How can a small protein grip a surface that is partly greasy and partly charged? This site, on a metal-dependent transcriptional regulator from Methanomicrobiales, sets leucines and isoleucines among arginines and acidic residues. Covering nonpolar groups is generally favorable, but polar groups that lose their water need new partners.

Target sequence: MSSSVREDCLEAILALMQEHDRPVTAEEIDEAVEAASSEVAASVRALVEEGCLRGEDGGYMLTPAGKSAAEAVFRKHRVLECFLHEMLGMDVGTASKEACILEHTVSDEAIDRLSSYMGNPRGRTRGRGGPRRHGGLPVDCPMGDINNGHRPLLDFSEGETVRVAMIRCIGRNRRLIDLGIIPGKEITIRRKLHNNALVVRVMGADIALSPEIASTILVERTG

Starting minibinder: SRSSEERLEEARRIIRDAREEGHGAEVEVFPEPYGYIIRMAPDADAEEAYRILDRLFERHPQL

Here is the predicted structure of the unmutated complex.
Amino acid sequence: MSSSVREDCLEAILALMQEHDRPVTAEEIDEAVEAASSEVAASVRALVEEGCLRGEDGGYMLTPAGKSAAEAVFRKHRVLECFLHEMLGMDVGTASKEACILEHTVSDEAIDRLSSYMGNPRGRTRGRGGPRRHGGLPVDCPMGDINNGHRPLLDFSEGETVRVAMIRCIGRNRRLIDLGIIPGKEITIRRKLHNNALVVRVMGADIALSPEIASTILVERTG
Amino acid sequence: SRSSEERLEEARRIIRDAREEGHGAEVEVFPEPYGYIIRMAPDADAEEAYRILDRLFERHPQL
């Protein structure tokens, strides 16, 4: 049996249980996992035998051991997805598909190091008490640590001075670096234009940024 | 929404228009993924910089 199908089953069952908070049917698992039905059925049987699932009320529930295993796989997915999307600029759908493939082979150590790299904990205070929402949606991935005091530049008002914390997709925005828009530098928001472009002052120059470019700049309040 | 070629042609028009303003504005347009950066001349004051931007955006409303 493929260990990737086993892990896909764990992840799917965790997601389904969170969605409707009741036992998950074999049919639901089979529909959620992209694999042959016989392979899915074999994986479900193996998970029961291993003590990761138990039968309950016409379906299956994750045991505490099964939930821990599923959460570990899910964490790998989210860390990889966030890295591919937020740091490397891969579109969300493609990043999710790549993360689904990579999560089965990547080590826990690699994921831990990658998560730490993205979160940059130096100088960060406790972040769980105040992450800002993006478009009203909760942020469940490790990039949520980035939101602990780091907000998109576009969320700030004219006249504010902010400090650049991170630039997403840095490889595609090399021009920003050349203009002095780099982590640690202060920028002042001069004007928000009616077409959603943003004028900032950096190193003695006024620079207009399209909303697409400005959205790659995460900042924090000074003072 | 727009093709890379259409965005490149737009970039050329924007650069031409910025040069016609005669104030040393530097314009870069990134066709994929789409985006732009307009750096105002270092010696332009804030009001002149905003006037130049207003004229550029009037000529190119899709920016």
């Amino acid at each position: 049996m493929s260990s990737s199908v086993r892990e896909d089953c764990l992840e799917a069952i965790l997601a389904l249980m969170q969605e409707h908070d009741r036992p998950v049917t074999a049919e639901e698992i089979d529909e959620a996992v992209e694999a042959a039905s016989s392979e899915v059925a074999a994986s479900v049987r193996a998970l029961v035998e291993e003590g990761c699932l138990r039968g309950e009320d016409g379906g299956y529930m994750l045991t505490p051991a099964g939930k821990s295993a599923a959460e570990a796989v899910f964490r790998k997915h989210r860390v990889l997805e966030c890295f591919l999307h937020e740091m490397l600029g891969m579109d969300v759908g493609t990043a999710s598909k790549e993360a689904c493939i990579l999560e089965h082979t990547v080590s826990d150590e690699a994921i831990d190091r990658l998560s730490s790299y993205m979160g940059n904990p130096r100088g960060r205070t406790r972040g769980r008490g105040g992450p800002r929402r993006h478009g009203g949606l909760p942020v469940d991935c490790p990039m949520g640590d980035i939101n602990n005091g780091h907000r998109p530049l576009l969320d700030f008002s004219e006249g504010e001075t902010v400090r650049v914390a991170m630039i997403r997709c840095i490889g595609r925005n090399r021009r920003l670096i050349d203009l002095g828009i780099i982590p640690g530098k202060e920028i002042t928001i001069r004007r928000k234009l009616h077409n959603n472009a943003l004028v900032v002052r950096v190193m003695g120059a006024d620079i207009a940024l399209s909303p697409e470019i400005a959205s790659t700049i995460l900042v924090e309040r000074t003072g | 929404s727009r093709s890379s070629e259409e965005r490149l042609e737009e970039a050329r028009r924007i650069i031409r228009d910025a040069r016609e303003e005669g104030h040393g504005a530097e314009v870069e347009v990134f066709p994929e993924p789409y985006g732009y950066i307009i750096r105002m001349a270092p010696d332009a004051d804030a009001e002149e910089a905003y006037r130049i931007l207003d004229r550029l955006f009037e000529r190119h409303p899709q920016l």

All structures here are computed, and each effect reflects a model's assessment of the interface, not a measurement. Each step mutates the template, meaning the best design so far. The binder has 63 residues, and all higher numbers belong to the target.

What do Tyr36Phe, Met40Phe and Tyr50Glu do together? Tyr36 hydrogen-bonds to Asn195 and Ser210, Met40 pairs backbones with Asp206, and Tyr50 rests against Arg191 and Val199.

Result: They are predicted to diminish binding. Phe36 loses the Asn195 bond, Phe40 retains its contacts, and Glu50 gains a salt bridge to Arg191 but leaves Val199. Either lost tyrosine could be responsible.

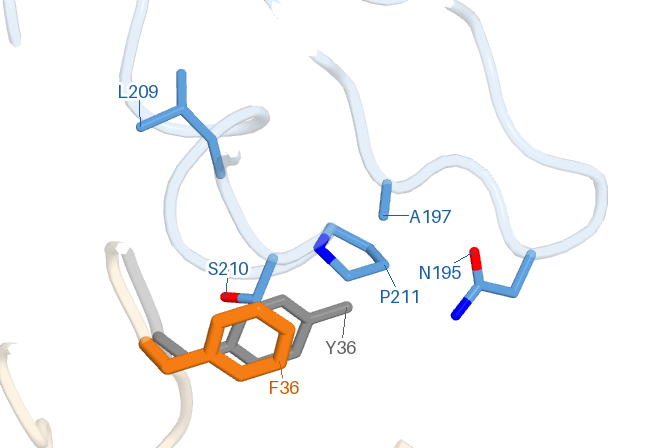
Tyr36Phe near target Asn195 and Ser210, with the old side chain gray, the new one orange and target residues blue. Dashes in these pictures mark polar contacts in a single prediction; the description keeps to bonds found in a majority of the models.

What about Pro33Trp, at a loop proline that touches Arg172?

Result: This variant is predicted to bind more weakly. Trp33 still touches Arg172 and hydrogen-bonds to its backbone, while Leu53 loses Ala208. Proline's restraint on the loop may be worth more than the added bond.

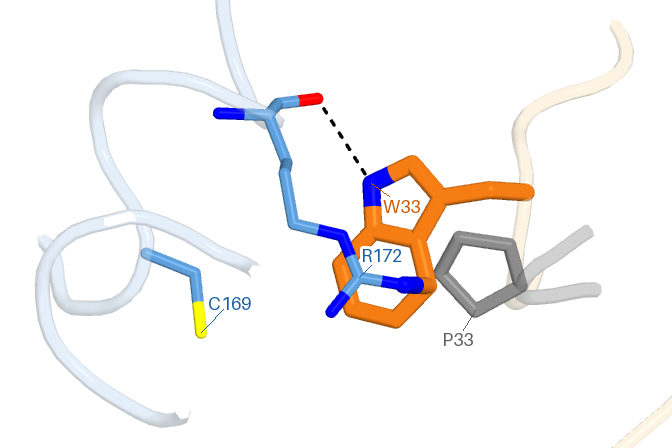
Pro33Trp beside target Cys169 and Arg172.

Glu10, Ala44 and Glu58 have no stable contact with the target. What follows from Glu10Asp, Ala44Val and Glu58Arg?

Result: The design is predicted to bind far more tightly and becomes the template. Arg58 now lies against His194, and Arg7 against Glu212. Arginine's reach may extend the interface, but no single mutation can be credited.

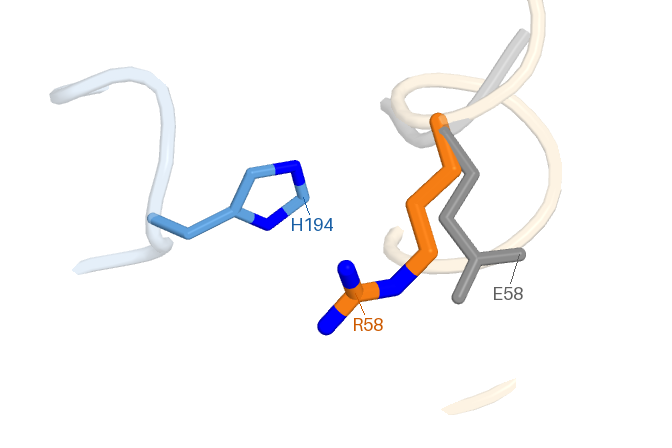
Glu58Arg beside target His194, with the old binder overlaid on the new pose.

Phe30 covers Arg175 and Leu179 on a target helix. How does Phe30Met fare?

Result: Predicted binding diminishes. Met30 reaches both residues, but Leu53 loses Leu193. A rigid ring may suit this patch better than a flexible chain.

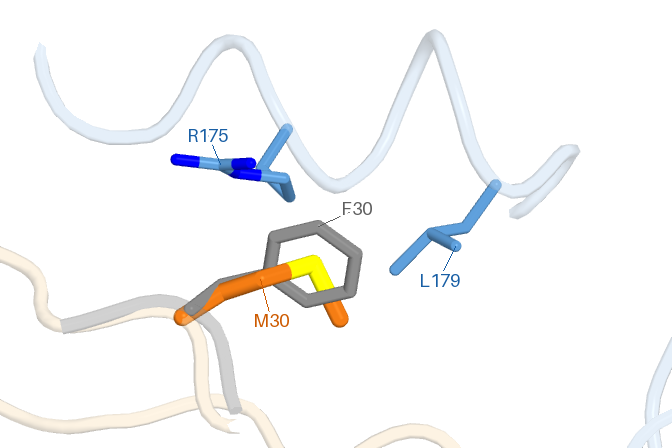
Phe30Met with target Arg175 and Leu179.

Glu32, in a loop, forms a salt bridge with Arg175 and touches Ile213. What happens when Glu32Asp shortens it by one carbon?

Result: The mutation is predicted to boost binding and joins the template. Asp32 only grazes Arg172 and Ile213, while Tyr36 gains contact with Ala197. The loop may settle better, though the contacts do not clearly explain the gain.

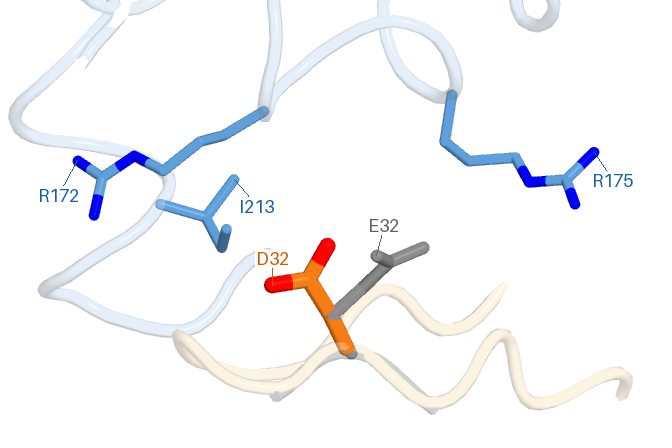
Glu32Asp among target Arg172, Arg175 and Ile213.

What comes of Phe30Val, Gly35Glu and Leu53Met? Phe30 covers Arg175 and Leu179, Gly35 brushes Ser210 and Ile213, and Leu53, on the second helix, meets Leu193 and Ala208.

Result: Much weaker binding is predicted. The model cannot place the binder reliably, so new contacts are unknown. Crowding where glycine sat is one possible cause.

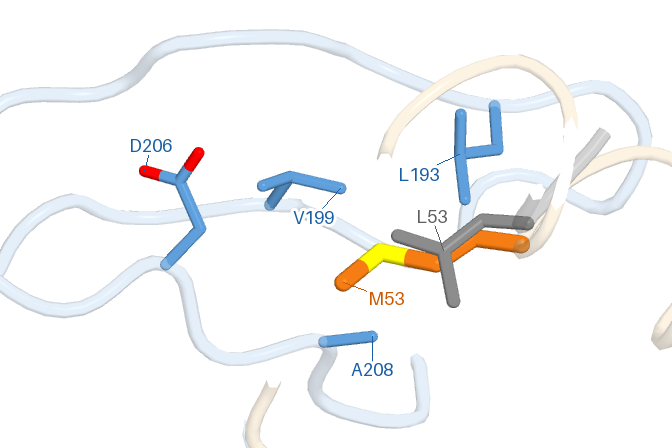
Leu53Met near target Leu193, Val199 and Ala208.

How do Phe30Met, Tyr36Ala and Leu53Ala combine? Phe30 and Leu53 have the contacts just described, while Tyr36 engages Asn195, Ala197 and Ser210.

Result: This step is predicted to diminish binding. Met30 keeps its partners, Ala36 holds only backbone bonds to Ser210, and Ala53 scarcely reaches the target. The alanines probably leave space unfilled.

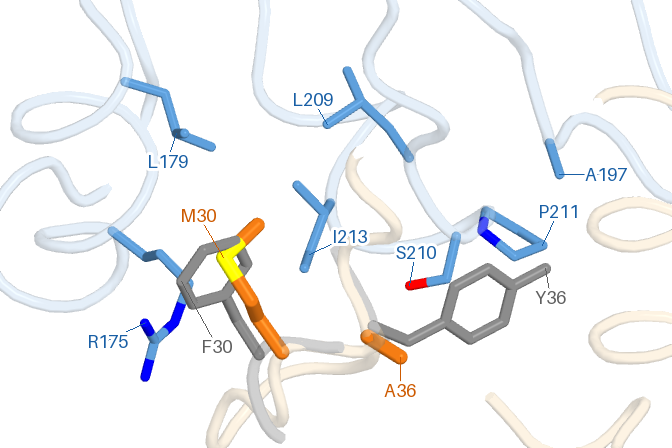
Tyr36Ala and Phe30Met with target Arg175, Leu179, Ala197 and Ser210.

What if Tyr36Ala and Leu53Ala, at those same contacts, come with Leu8Val, at a first-helix position with no steady target partner?

Result: The design is predicted to bind more weakly. The pose shifts, and both alanines give up most side-chain contact, a plausible cause. Val8 gains no partner.

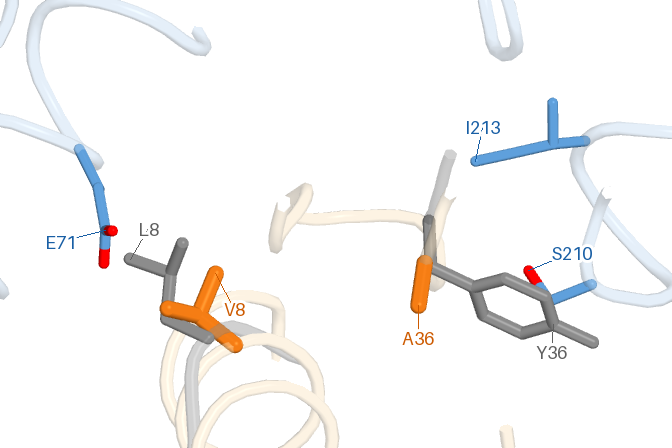
Tyr36Ala and Leu8Val with target Glu71, Ser210 and Ile213, the old binder overlaid on the new pose.

How does the loop respond to Asp32Glu, Pro33Gly and Tyr36Ala? Asp32 grazes Arg172 and Ile213, Pro33 now lacks a lasting contact, and Tyr36 engages Asn195, Ala197 and Ser210.

Result: Predicted binding diminishes sharply. Neither Glu32 nor Gly33 holds the target, Ala36 keeps only backbone bonds, and Arg7 loses its salt bridge to Glu212. A looser loop may compound the missing ring.

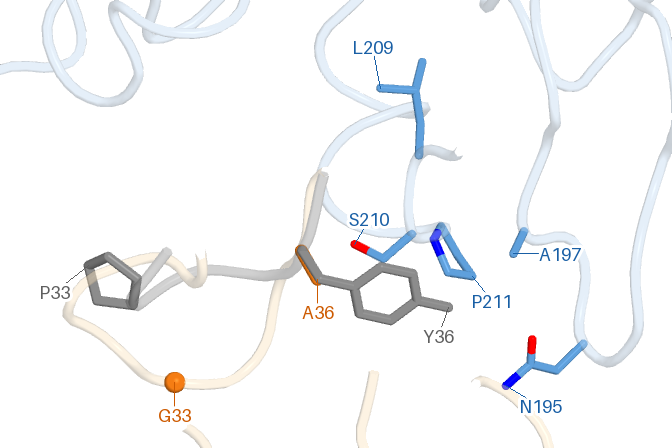
Tyr36Ala and Pro33Gly with target Asn195, Ala197 and Ser210.

What does Tyr36Ala do alone, beside Asn195, Ala197 and Ser210?

Result: It is predicted to diminish binding. The backbone bonds to Ser210 survive, but the side-chain packing and Asn195 bond disappear, suggesting that backbone pairing supplies only part of this position's value.

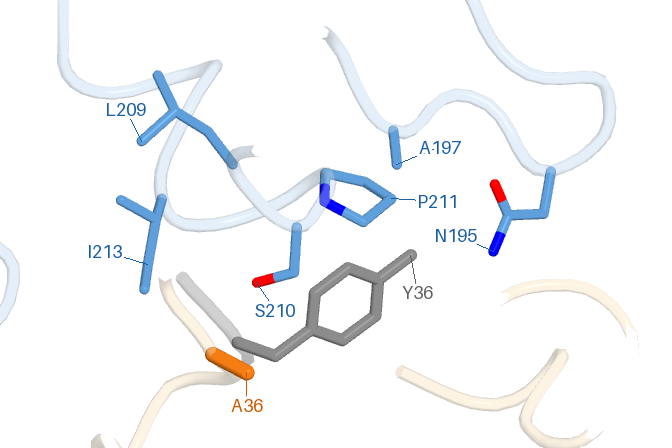
Tyr36Ala near target Asn195, Ala197 and Ser210.

Arg7 pairs with Glu212, Gly35 skims Ser210 and Ile213, and Tyr36 reaches Asn195. What is the effect of Arg7Lys, Gly35Tyr and Tyr36Asn?

Result: The variant is predicted to bind far more weakly, with no trustworthy placement. Both steps that replace Gly35 end this way, hinting at a need for glycine, although other mutations accompany each.

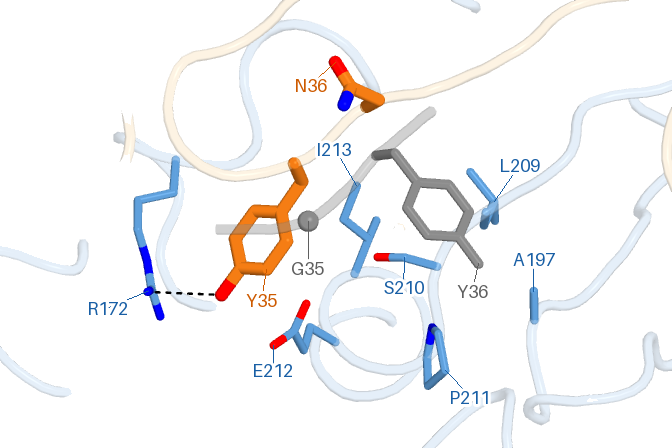
Tyr36Asn and Gly35Tyr near target Ser210, Glu212 and Ile213.

What about Tyr36Arg, Ala46Val and Asp54Ser? Tyr36 bonds to Asn195, while on the second helix Ala46 brushes Arg190 and Asp206, and Asp54 hydrogen-bonds to His194.

Result: These mutations are predicted to diminish binding greatly, and the pose is too uncertain to read. A charge replacing the ring may fit poorly, but the other changes could matter too.

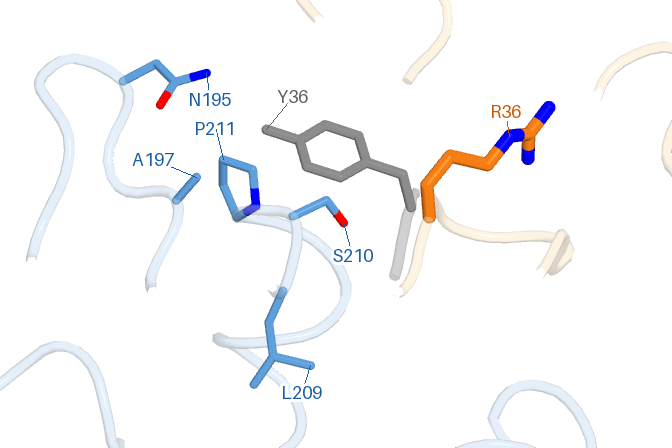
Tyr36Arg with target Asn195, Ala197 and Ser210.

Leu53 sits against Leu193 and Ala208 on the target's strands. What does Leu53Ala do by itself?

Result: Binding is predicted to be much weaker. Ala53 hardly reaches those residues, the pose shifts, and Tyr36 loses Asn195 and Ala197. Leucine's bulk probably seats the helix. The earlier combinations containing this mutation cost less, so effects do not simply add.

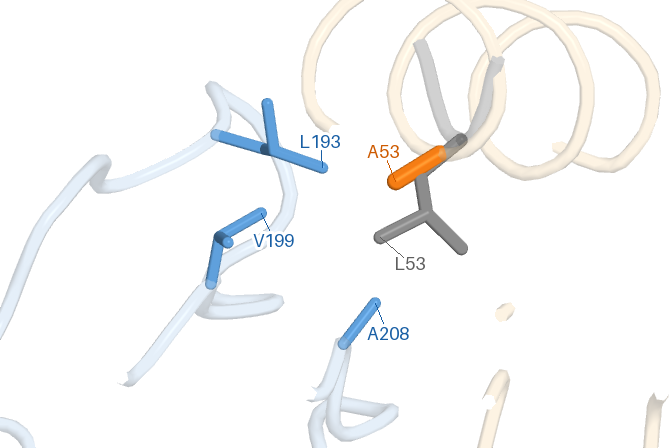
Leu53Ala with target Leu193, Val199 and Ala208, the old binder overlaid on the new pose.

Pro33 has no persistent target contact in the template. How does Pro33Gly fare alone?

Result: It is predicted to diminish binding severely. Gly33 also lacks a partner, yet packing loosens at Arg7, Phe30 and Tyr36, even as Glu28 gains a salt bridge to Arg175 and Phe30 meets Arg172. As with tryptophan, the loop may miss proline's rigidity.

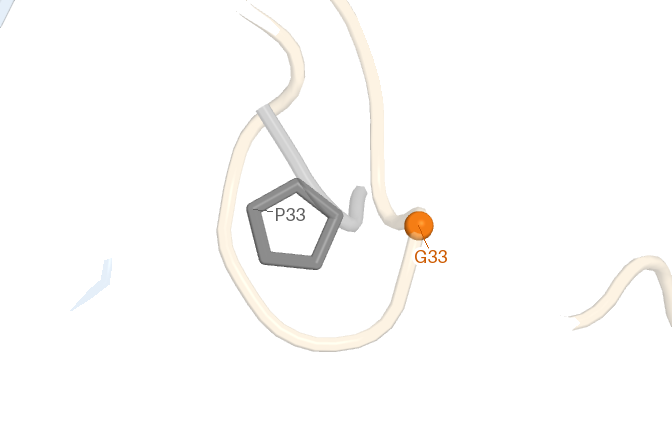
Pro33Gly, with no target residue near enough to draw.

Arg7 and Glu47 form salt bridges with Glu212 and Arg191, respectively, and Arg58 leans on His194. What follows from Arg7Lys, Glu47Arg and Arg58Met?

Result: The design is predicted to bind more weakly. Lys7 keeps the bridge but loses packing, Arg47 has no steady partner, and Met58 only skims His194. Reversing the charge facing Arg191 plausibly contributes.

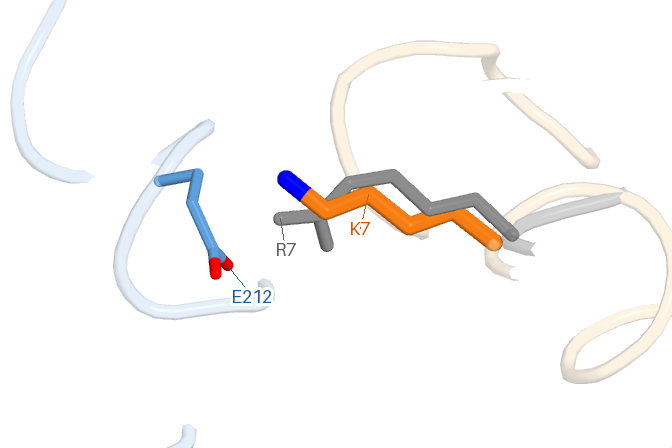
Arg7Lys beside target Glu212.

Ile52, on the second helix, makes no consistent target contact. What does Ile52Val do?

Result: Predicted binding diminishes. Val52 has no steady contact either, so the interface offers no explanation.

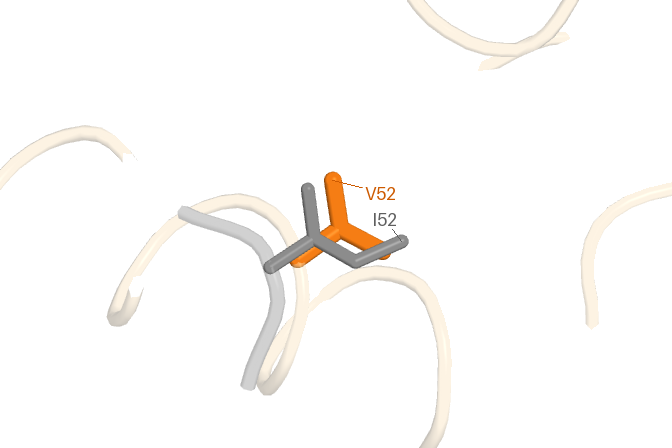
Ile52Val, with no target residue within drawing range.

The best design carries Glu10Asp, Glu32Asp, Ala44Val and Glu58Arg, and is predicted to bind far more tightly than the start.

Final sequence: SRSSEERLEDARRIIRDAREEGHGAEVEVFPDPYGYIIRMAPDVDAEEAYRILDRLFRRHPQL

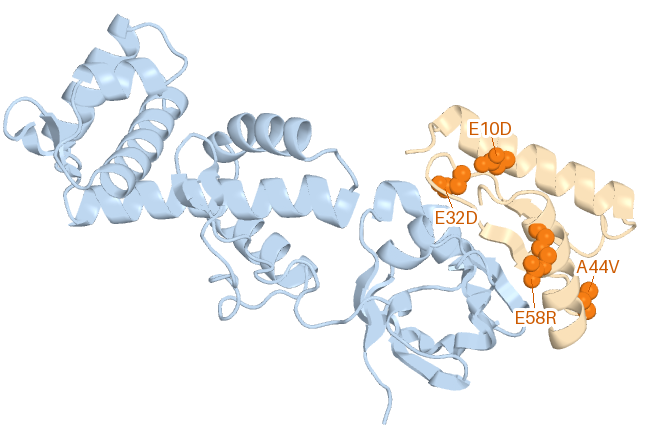
The final complex, with the target pale blue, the binder pale orange and side chains that differ from the start as orange spheres.

The predictions favor a binder whose backbone at positions 36, 38 and 40 pairs with target Ser210, Ala208 and Asp206. Around this pairing they favor tyrosine at 36, offering a ring and a hydroxyl, an aromatic ring at 30 and leucine's bulk at 53. Ile37, Tyr50 and Phe57 add packing, while Arg7, Glu47, Asp54 and Arg58 meet polar target residues, though none of these is tested alone. In the loop, the predictions prefer the shorter acid at 32, proline at 33 and possibly glycine at 35. They argue against shrinking the nonpolar contacts, loosening the loop or assuming that a residue without target contacts is free to change.